Scientist: The target is a helicase associated domain protein from an unclassified Curtobacterium.

Target sequence: MPAPTPSLALLRSEYEALSALPTRQLTLDQRRSIDYFFADIDETAAVEPFVRRWIMRVHGLDAFVAQHARMPRADSRRPRPATDEQALVDTVAYFRQAHASGGYLDYQKRRLEAVPGFAWSPRDSTWSARFAEHQEFWEAHGFAPRRRSSDPAEVMIGRWVAHQRALESRGQLRADRAARLRAARYRVL

Starting binder: RTLREELAELFRRSARAEDGSGEELDLAREIVRKFRLLRKKVREAPRGSEEYRRNKDFLERYRGLFERALRRYFRLKEDFDRRERRDRRR

The two are predicted to dock like this:
């Protein structure tokens, strides 16, 4: 059995300690999360069938990520190929939708966050990467990225900044993103 | 003190605990937790070692008691959660 990632090891260590506490010291979320923890670390743990099925889906994703060093990718071909990878794409979409509906316990949320490359909102992860690129550029160079530059990477960051400003001026910039940009060390907006 | 000795004591305490009590629930969870740790030790031990043999023999001998503890754990936890929801409404 491969060694868990450091983040997964920490999560499991935390739940090992929680599972040793008297029941009255645990929240409802913690008590239910412990069942997911037990199912995760012991393939023979007989928990409710829906707990076991959920953990099996996570283990299927783990196996794919361990083998391919990446998340499963959606195929653009139509009709979509009926492959194990595309079934995992559907599984990941299911995870994201269930979380967005507020249905996940602490262990479930953090267990998926421990899967390498997993993101609840892949578009938000891309946005955050673009934001970090802007901040890093200005930090490194001492000036804002310019839309007119011989450096294509600088031009792309400058275009991203212009897009954020255009969204704000039209009232279409998400409030959480606007708040992050306003709090930034280097001005975007 | 070995995991086998701890588990044997937990099984004895579980047998004496009042049916449906918070103590029975806590003991059942602890049995489930420690049985898993013992299985881990068996998987990681050198196959020729005396600890491997003793731990493996313990797991086989106590399998039935463990299976009971597992069933009790899930039932008692469900019962506890149901009572806790009822008490919040009061």
């Amino acid at each position: 059995m491969p060694a868990p990632t450091p983040s997964l090891a920490l999560l499991r260590s935390e739940y090992e300690a929680l599972s040793a506490l008297p029941t009255r010291q645990l929240t409802l979320d913690q008590r239910r999360s412990i069942d997911y923890f037990f199912a995760d670390i012991d393939e023979t743990a007989a928990v409710e069938p829906f707990v076991r099925r959920w953990i099996m889906r996570v283990h299927g994703l783990d196996a794919f990520v361990a083998q391919h060093a990446r998340m499963p990718r959606a195929d653009s071909r139509r009709p979509r190929p009926a492959t194990d990878e595309q079934a995992l794409v559907d599984t990941v979409a299911y995870f994201r939708q269930a979380h967005a509906s507020g249905g996940y316990l602490d262990y479930q949320k953090r267990r998926l966050e421990a899967v390498p490359g997993f993101a609840w909102s892949p578009r938000d992860s891309t946005w955050s990467a673009r934001f970090a690129e802007h901040q890093e550029f200005w930090e490194a160079h001492g000036f804002a990225p310019r839309r007119r530059s011989s450096d294509p990477a600088e031009v792309m960051i400058g275009r991203w900044v212009a897009h954020q400003r255009a969204l704000e001026s039209r009232g279409q910039l998400r409030a959480d993103r606007a708040a992050r940009l306003r709090a930034a060390r280097y001005r975007v907006l | 003190r070995t995991l086998r000795e701890e588990l044997a004591e937990l099984f004895r305490r579980s047998a004496r605990a009042e049916d449906g009590s918070g103590e029975e629930l806590d003991l059942a969870r602890e049995i489930v937790r420690k049985f898993r740790l013992l299985r881990k030790k068996v998987r990681e031990a050198p196959r020729g070692s005396e600890e491997y043999r003793r731990n493996k023999d313990f797991l086989e001998r106590y399998r039935g008691l463990f299976e009971r503890a597992l069933r009790r754990y899930f039932r008692l936890k469900e019962d506890f959660d149901r009572r806790e929801r009822r008490d919040r409404r009061r």

Colleague: Every structure and binding outcome here is predicted by computation, not measured.

Scientist: The first step is F80N, at a binder phenylalanine that rests against the target's Thr23 and Arg31. Would you expect it to loosen the binder's hold?

Colleague: Yes, the predicted hold is far looser, and the variant has no reliable placement on the target. A small polar amide probably cannot replace the broad surface that the ring offers those residues.

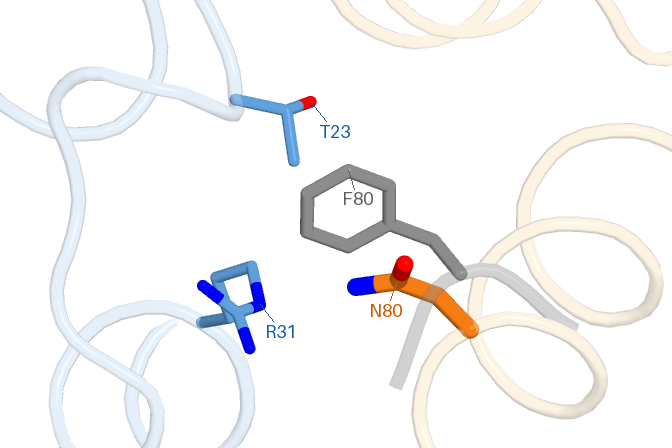
F80N is overlaid on the earlier pose, with the old side chain gray, the new one orange, and target Thr23 and Arg31 blue. Here and below, any dashes link polar atoms that lie close in one sampled model; the description keeps to bonds found in a majority of the models.

Scientist: Next is R39Q/F74I/K77G/D81A. Binder Arg39 hydrogen-bonds to target Thr44, and Phe74 touches target Ala46 and Val47. Lys77 pairs with target Asp35, while Asp81 pairs with target Arg31 and touches Leu28. Is the set tolerated without loss of affinity?

Colleague: No, predicted affinity drops sharply, and no dependable binding arrangement emerges. Lost salt bridges and a flexible glycine within a helix are plausible causes, but no single mutation can be blamed.

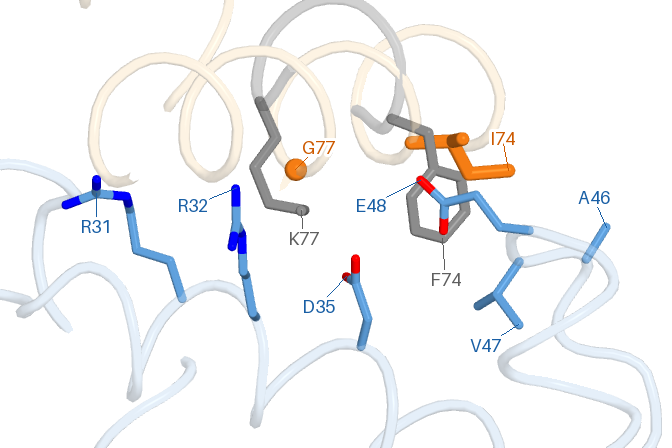
F74I and K77G are overlaid on the earlier pose near target Asp35, Ala46 and Val47.

Scientist: F80L replaces the binder ring beside target Thr23 and Arg31 with leucine. Would ordering it give me a better binder?

Colleague: No, it is predicted to be worse, though by less than F80N, and its placement is uncertain. Leucine may preserve some nonpolar packing while lacking the ring's reach and flat face.

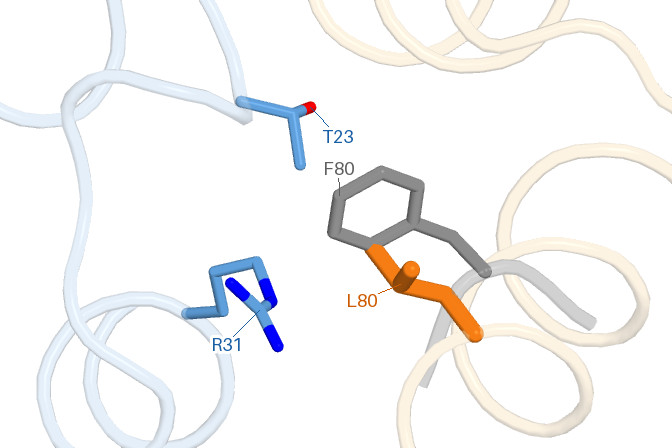
F80L is shown with target Thr23 and Arg31.

Scientist: Binder Leu25 also leans on target Thr23. How does L25Y compare in affinity with the best design so far, still the starting one?

Colleague: It falls far short in the prediction, with no trustworthy contacts to inspect. Tyrosine may be too bulky or rigid for the space beside that threonine.

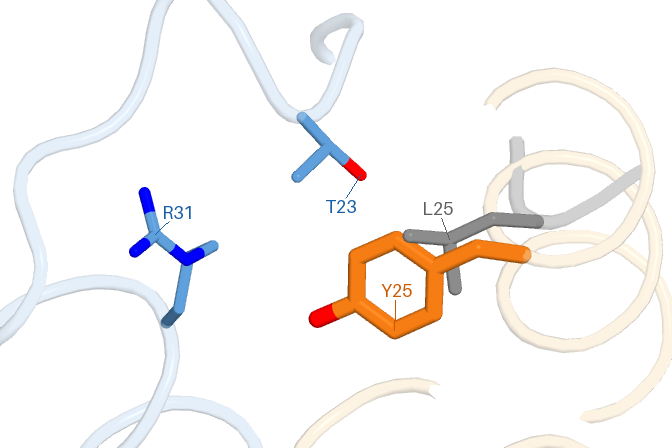
L25Y is shown with target Thr23 and Arg31.

Scientist: Binder Leu37 only grazes target Glu16. Tell me how L37Y alters the interaction.

Colleague: The modelled interaction is enhanced, so L37Y is carried forward. Tyr37 lies against target Glu16 and hydrogen-bonds to it, probably helped by its longer reach and hydroxyl. Elsewhere, binder Phe66 and Leu70 now meet target Ala45, and binder Arg36 trades packing against target Asp42 for Phe37.

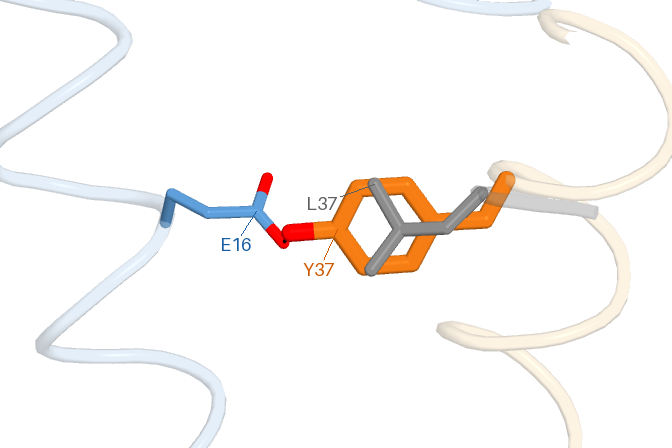
L37Y is shown with target Glu16.

Scientist: Now take L25R/D26E/R29V/K77L. Binder Leu25 touches target Thr23, and Asp26 hydrogen-bonds to that threonine's side chain and backbone while touching target Pro22. Arg29 hydrogen-bonds to target Thr23 and the Leu21 backbone and lies against Phe38. Binder Lys77 pairs with target Asp35. Does this variant retain, exceed or fall short of the current binding?

Colleague: It is predicted to fall far short, without a convincing bound position. Disrupting the hydrogen bonds around target Thr23 could explain that, as could losing the salt bridge, but this step cannot separate them.

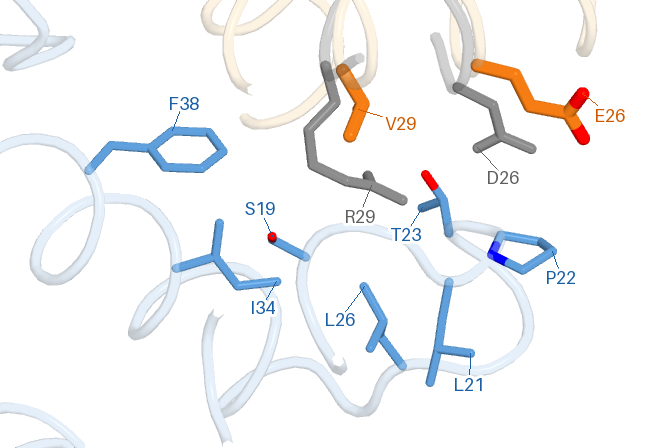
R29V and D26E are overlaid on the earlier pose near target Leu21, Pro22, Thr23 and Phe38.

Scientist: L25F puts phenylalanine where the binder's leucine meets target Thr23. Would you expect a looser hold?

Colleague: Yes, a much looser one is predicted, and the binding geometry is unresolved. Since phenylalanine fares like tyrosine, the trouble is probably the ring's size or shape more than the hydroxyl.

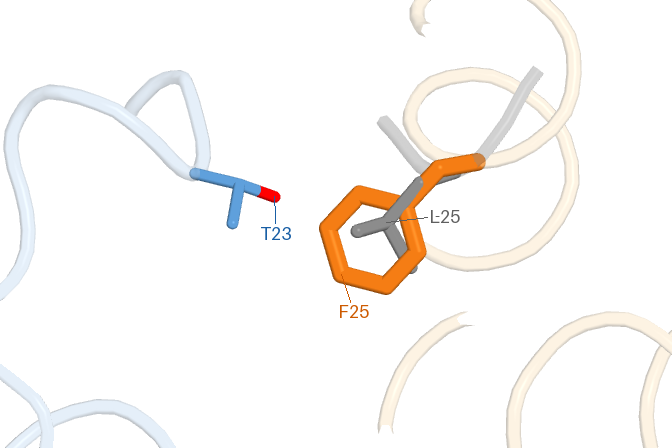
L25F is overlaid on the earlier pose beside target Thr23.

Scientist: Binder Gly22 has no consistent contact with the target. Is G22E tolerated without loss of affinity?

Colleague: Yes, and predicted affinity even improves, so G22E is kept. Glu22 settles against target Thr23 and Arg24, forming a salt bridge with the arginine and a hydrogen bond to its backbone. That charge pairing likely helps, and glutamate also suits a helix better than glycine. Nearby, binder Arg33 gains a hydrogen bond to target Ser19, while binder Arg29 loses its packing against target Thr23.

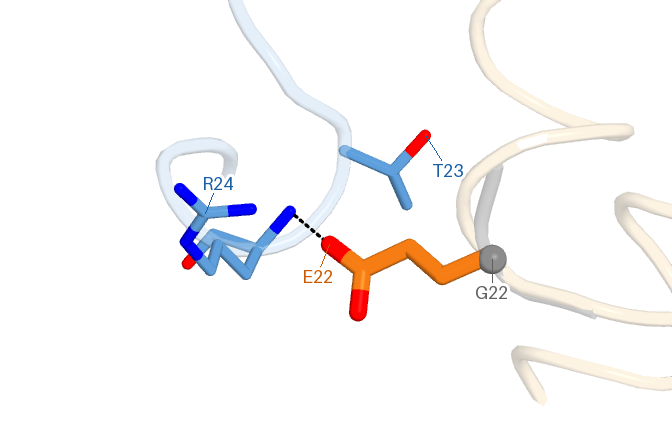
G22E is shown with target Thr23 and Arg24.

Scientist: Binder Arg36 forms a salt bridge with target Glu16 and lies against target Phe38 and Ile41. Would ordering R36L give me a better binder than I have now?

Colleague: Yes, a far better one by prediction, and it becomes the best design so far. Leu36 sits against target Phe38, Asp42 and Ala45. Binder Arg43 gains a salt bridge with target Asp42, Arg29 bonds to the target's Ser19 backbone, and Tyr37 gains packing against target Glu16. This largely nonpolar patch seems to prefer an uncharged side chain, even at the cost of the old salt bridge.

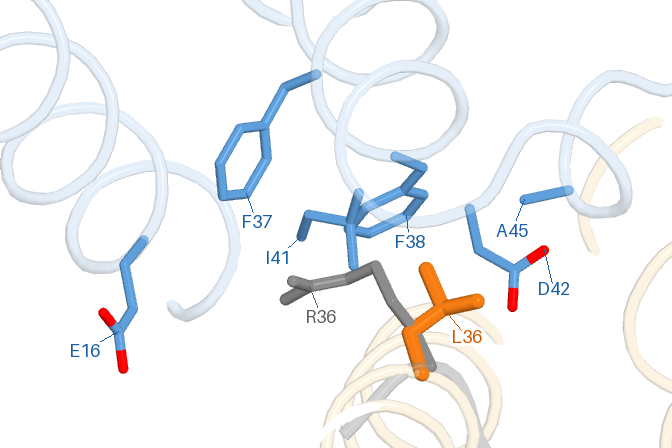
R36L is shown with target Glu16, Phe38, Ile41, Asp42 and Ala45.

Scientist: Y37L restores leucine where the binder's tyrosine touches and hydrogen-bonds to target Glu16. How does its affinity compare with the best design so far?

Colleague: The two match closely in the prediction, so Tyr37 stays. Leu37 hardly reaches target Glu16. Binder Tyr73 gains a hydrogen bond to target Asp35, and Glu22 loses its bond to the target's Arg24 backbone. The advantage of Tyr37 may have faded now that G22E and R36L are present.

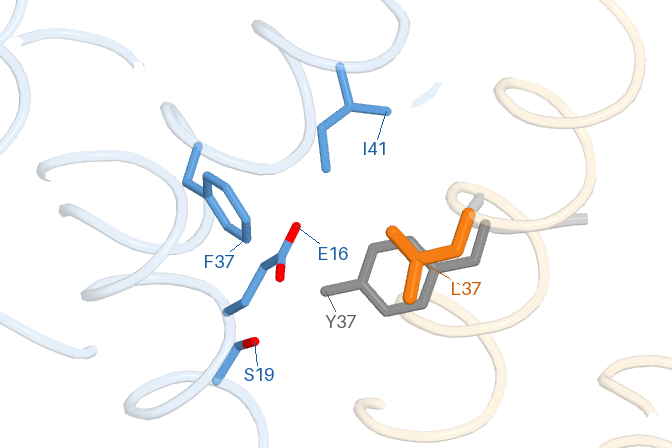
Y37L is shown with target Glu16, Ser19, Phe37 and Ile41.

Scientist: Consider E30I/R33M/L70E/F74V. Binder Glu30 skims target Ser19 and Ala20, and Arg33 touches target Ser19 and Phe38. Leu70 meets target Ala45 and Val47, and Phe74 meets target Val47 and Glu48. How does the set alter the interaction?

Colleague: The computed interaction is enhanced, and all four mutations are carried forward. Ile30 rests on target Ala20, and Met33 spreads across target Glu16, Ser19, Phe37 and Phe38. Glu70 contacts target Ala46, which Val74 only brushes. Binder Leu36 and Lys40 also reach target Ile41, and Tyr37 reaches target Phe37. Better nonpolar packing along the binder's second helix may outweigh what its third helix gives up, but no mutation can take the credit alone.

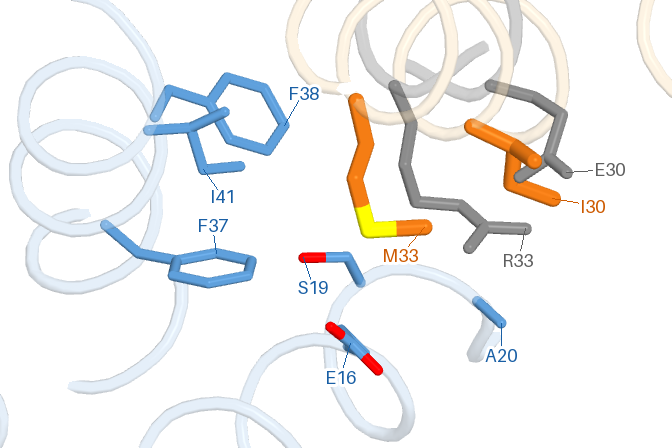
R33M and E30I are shown with target Glu16, Ser19, Ala20, Phe37 and Phe38.

Scientist: Binder Leu36 now touches target Phe38, Ile41, Asp42 and Ala45. Does L36Y retain, exceed or fall short of the binding of the best design so far?

Colleague: It retains about the same predicted binding, so Leu36 stays. Tyr36 keeps those neighbours and adds a hydrogen bond to the target's Ala46 backbone, with no evident benefit. Covering the patch with an uncharged side chain appears to be what matters, and either residue does that.

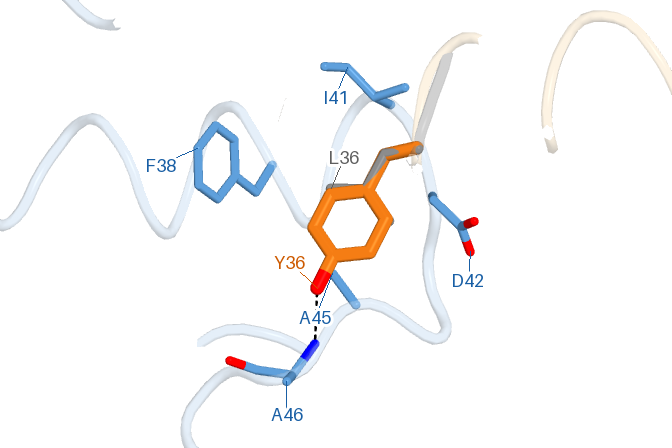
L36Y is shown with target Phe38, Ile41, Asp42, Ala45 and Ala46.

Scientist: The next step is D26N/R29T/R43G/F80K. Binder Asp26 and Arg29 hydrogen-bond to target Thr23, and Arg29 also bonds to the target backbone at Ser19 and Leu21 and touches Ile34 and Phe38. Binder Arg43 engages target Asp42 and the Ile41 backbone, while Phe80 covers target Thr23, Arg24 and Arg31. Would you expect the hold to loosen?

Colleague: Yes, the modelled hold loosens greatly, leaving no credible bound arrangement. Losing Phe80 is costly in the single mutations, so it probably contributes here. Threonine is also much shorter than arginine, though each mutation's share is unknown.

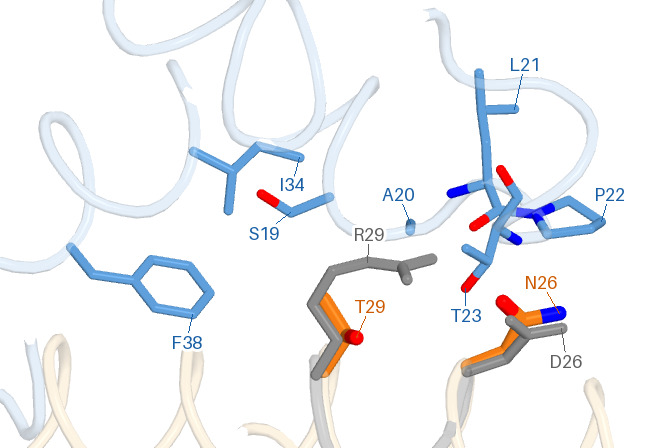
R29T and D26N are overlaid on the earlier pose near target Ser19, Leu21, Pro22, Thr23 and Phe38.

Scientist: Binder Tyr73 hydrogen-bonds to target Asp35 and leans on target Phe38. Is Y73R tolerated without loss of affinity?

Colleague: Yes, predicted affinity is essentially unchanged, and Tyr73 stays. Arg73 forms a salt bridge with target Asp35 and still touches Phe38, while binder Glu70 gains a hydrogen bond to the target's Ala46 backbone. Tyrosine and arginine both combine a packing surface with a polar tip, which may make them interchangeable here.

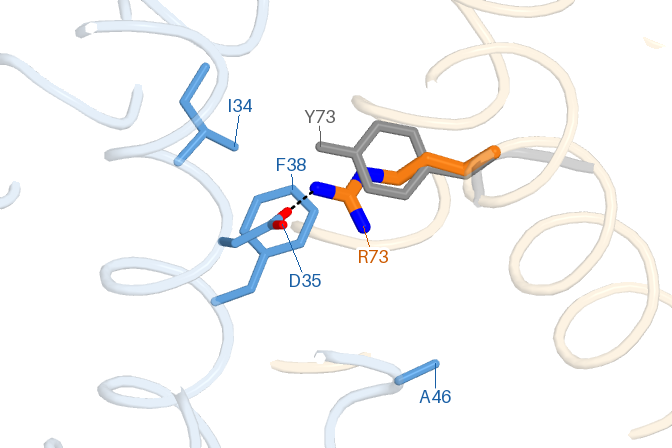
Y73R is shown with target Ile34, Asp35, Phe38 and Ala46.

Scientist: Binder Tyr37 now contacts target Phe37 and Ile41 as well as hydrogen-bonding to Glu16. Would ordering Y37L in this background give me a better binder?

Colleague: No, an equivalent one is predicted, so the tyrosine remains. Leu37 lies against target Glu16 and Ile41, which suggests that packing is enough here without the hydrogen bond.

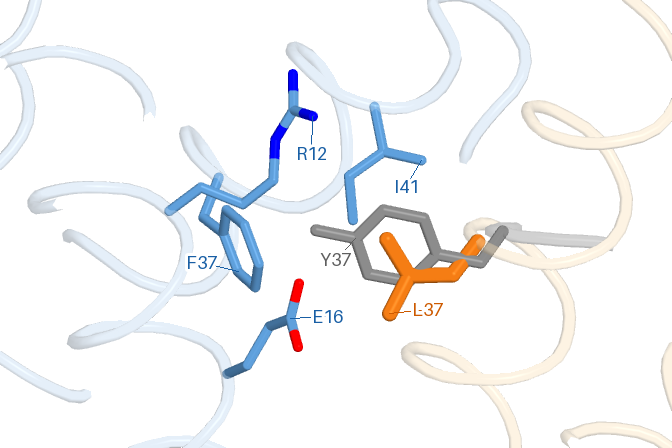
Y37L is shown with target Arg12, Glu16, Phe37 and Ile41.

Scientist: Binder Arg43 has a salt bridge with target Asp42 and a hydrogen bond to the target's Ile41 backbone. How does R43H compare in affinity with the best design so far?

Colleague: Its predicted affinity is a close match, and Arg43 is kept. His43 makes no lasting contact with the target, so the contacts alone do not explain the result. The arginine's bonds may be worth little in competition with water.

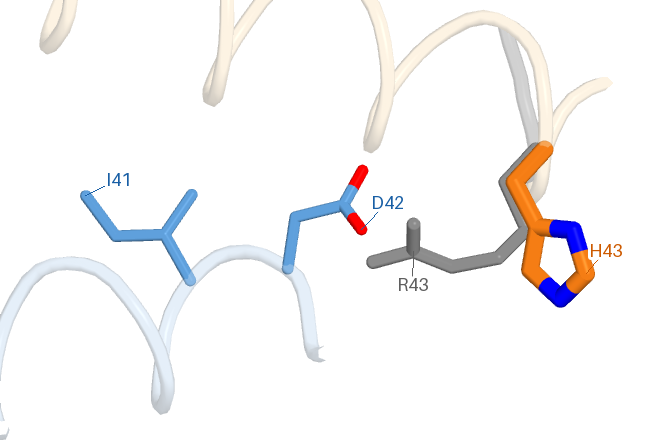
R43H is shown with target Ile41 and Asp42.

Scientist: Which design is best overall?

Colleague: The one carrying G22E/E30I/R33M/R36L/L37Y/L70E/F74V. It is predicted to bind far better than the start, with a confidently modelled interface.

Final binder: RTLREELAELFRRSARAEDGSEEELDLARIIVMKFLYLRKKVREAPRGSEEYRRNKDFLERYRGLFERAERRYVRLKEDFDRRERRDRRR

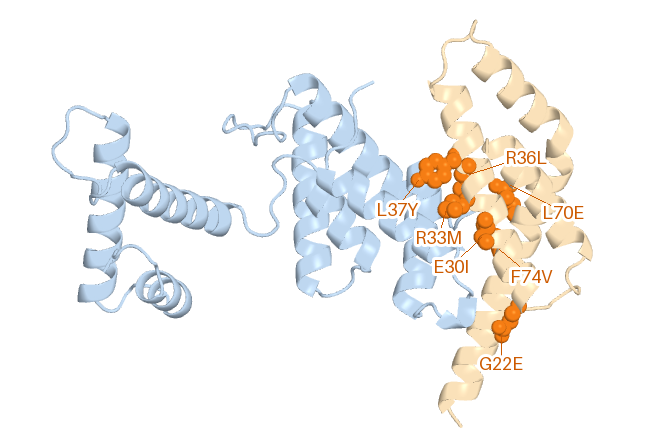
The final complex shows the target in pale blue and the binder in pale orange, with side chains that differ from the start as orange spheres.

Scientist: What does this target want from a binder?

Colleague: The predictions favor a close fit around target Thr23, with leucine at binder position 25 and phenylalanine at 80. Binder Asp26 and Arg29 supply the hydrogen bonds there and look worth keeping, although they are only changed in groups.

They also favor uncharged packing over target Phe38, Ile41 and Ala45, from leucine or tyrosine at binder position 36. Binder Ile30 and Met33 extend that surface, with support only as part of a set. Tyrosine at binder position 37 helps early, but leucine does as well later.

Around this core, opposite charges meet. Binder Glu22 pairs with target Arg24 and improves predicted binding as a single mutation. Binder Lys77 pairs with target Asp35, and binder Asp81 and Glu84 with target Arg31, though their individual worth is untested. Binder position 73 accepts tyrosine or arginine, and 43 accepts arginine or histidine.

In the binder, the predictions argue against aromatic rings at 25, arginine at 36, smaller or polar replacements at 80, and changing several of the residues that grip target Thr23, Arg31 and Asp35 at once.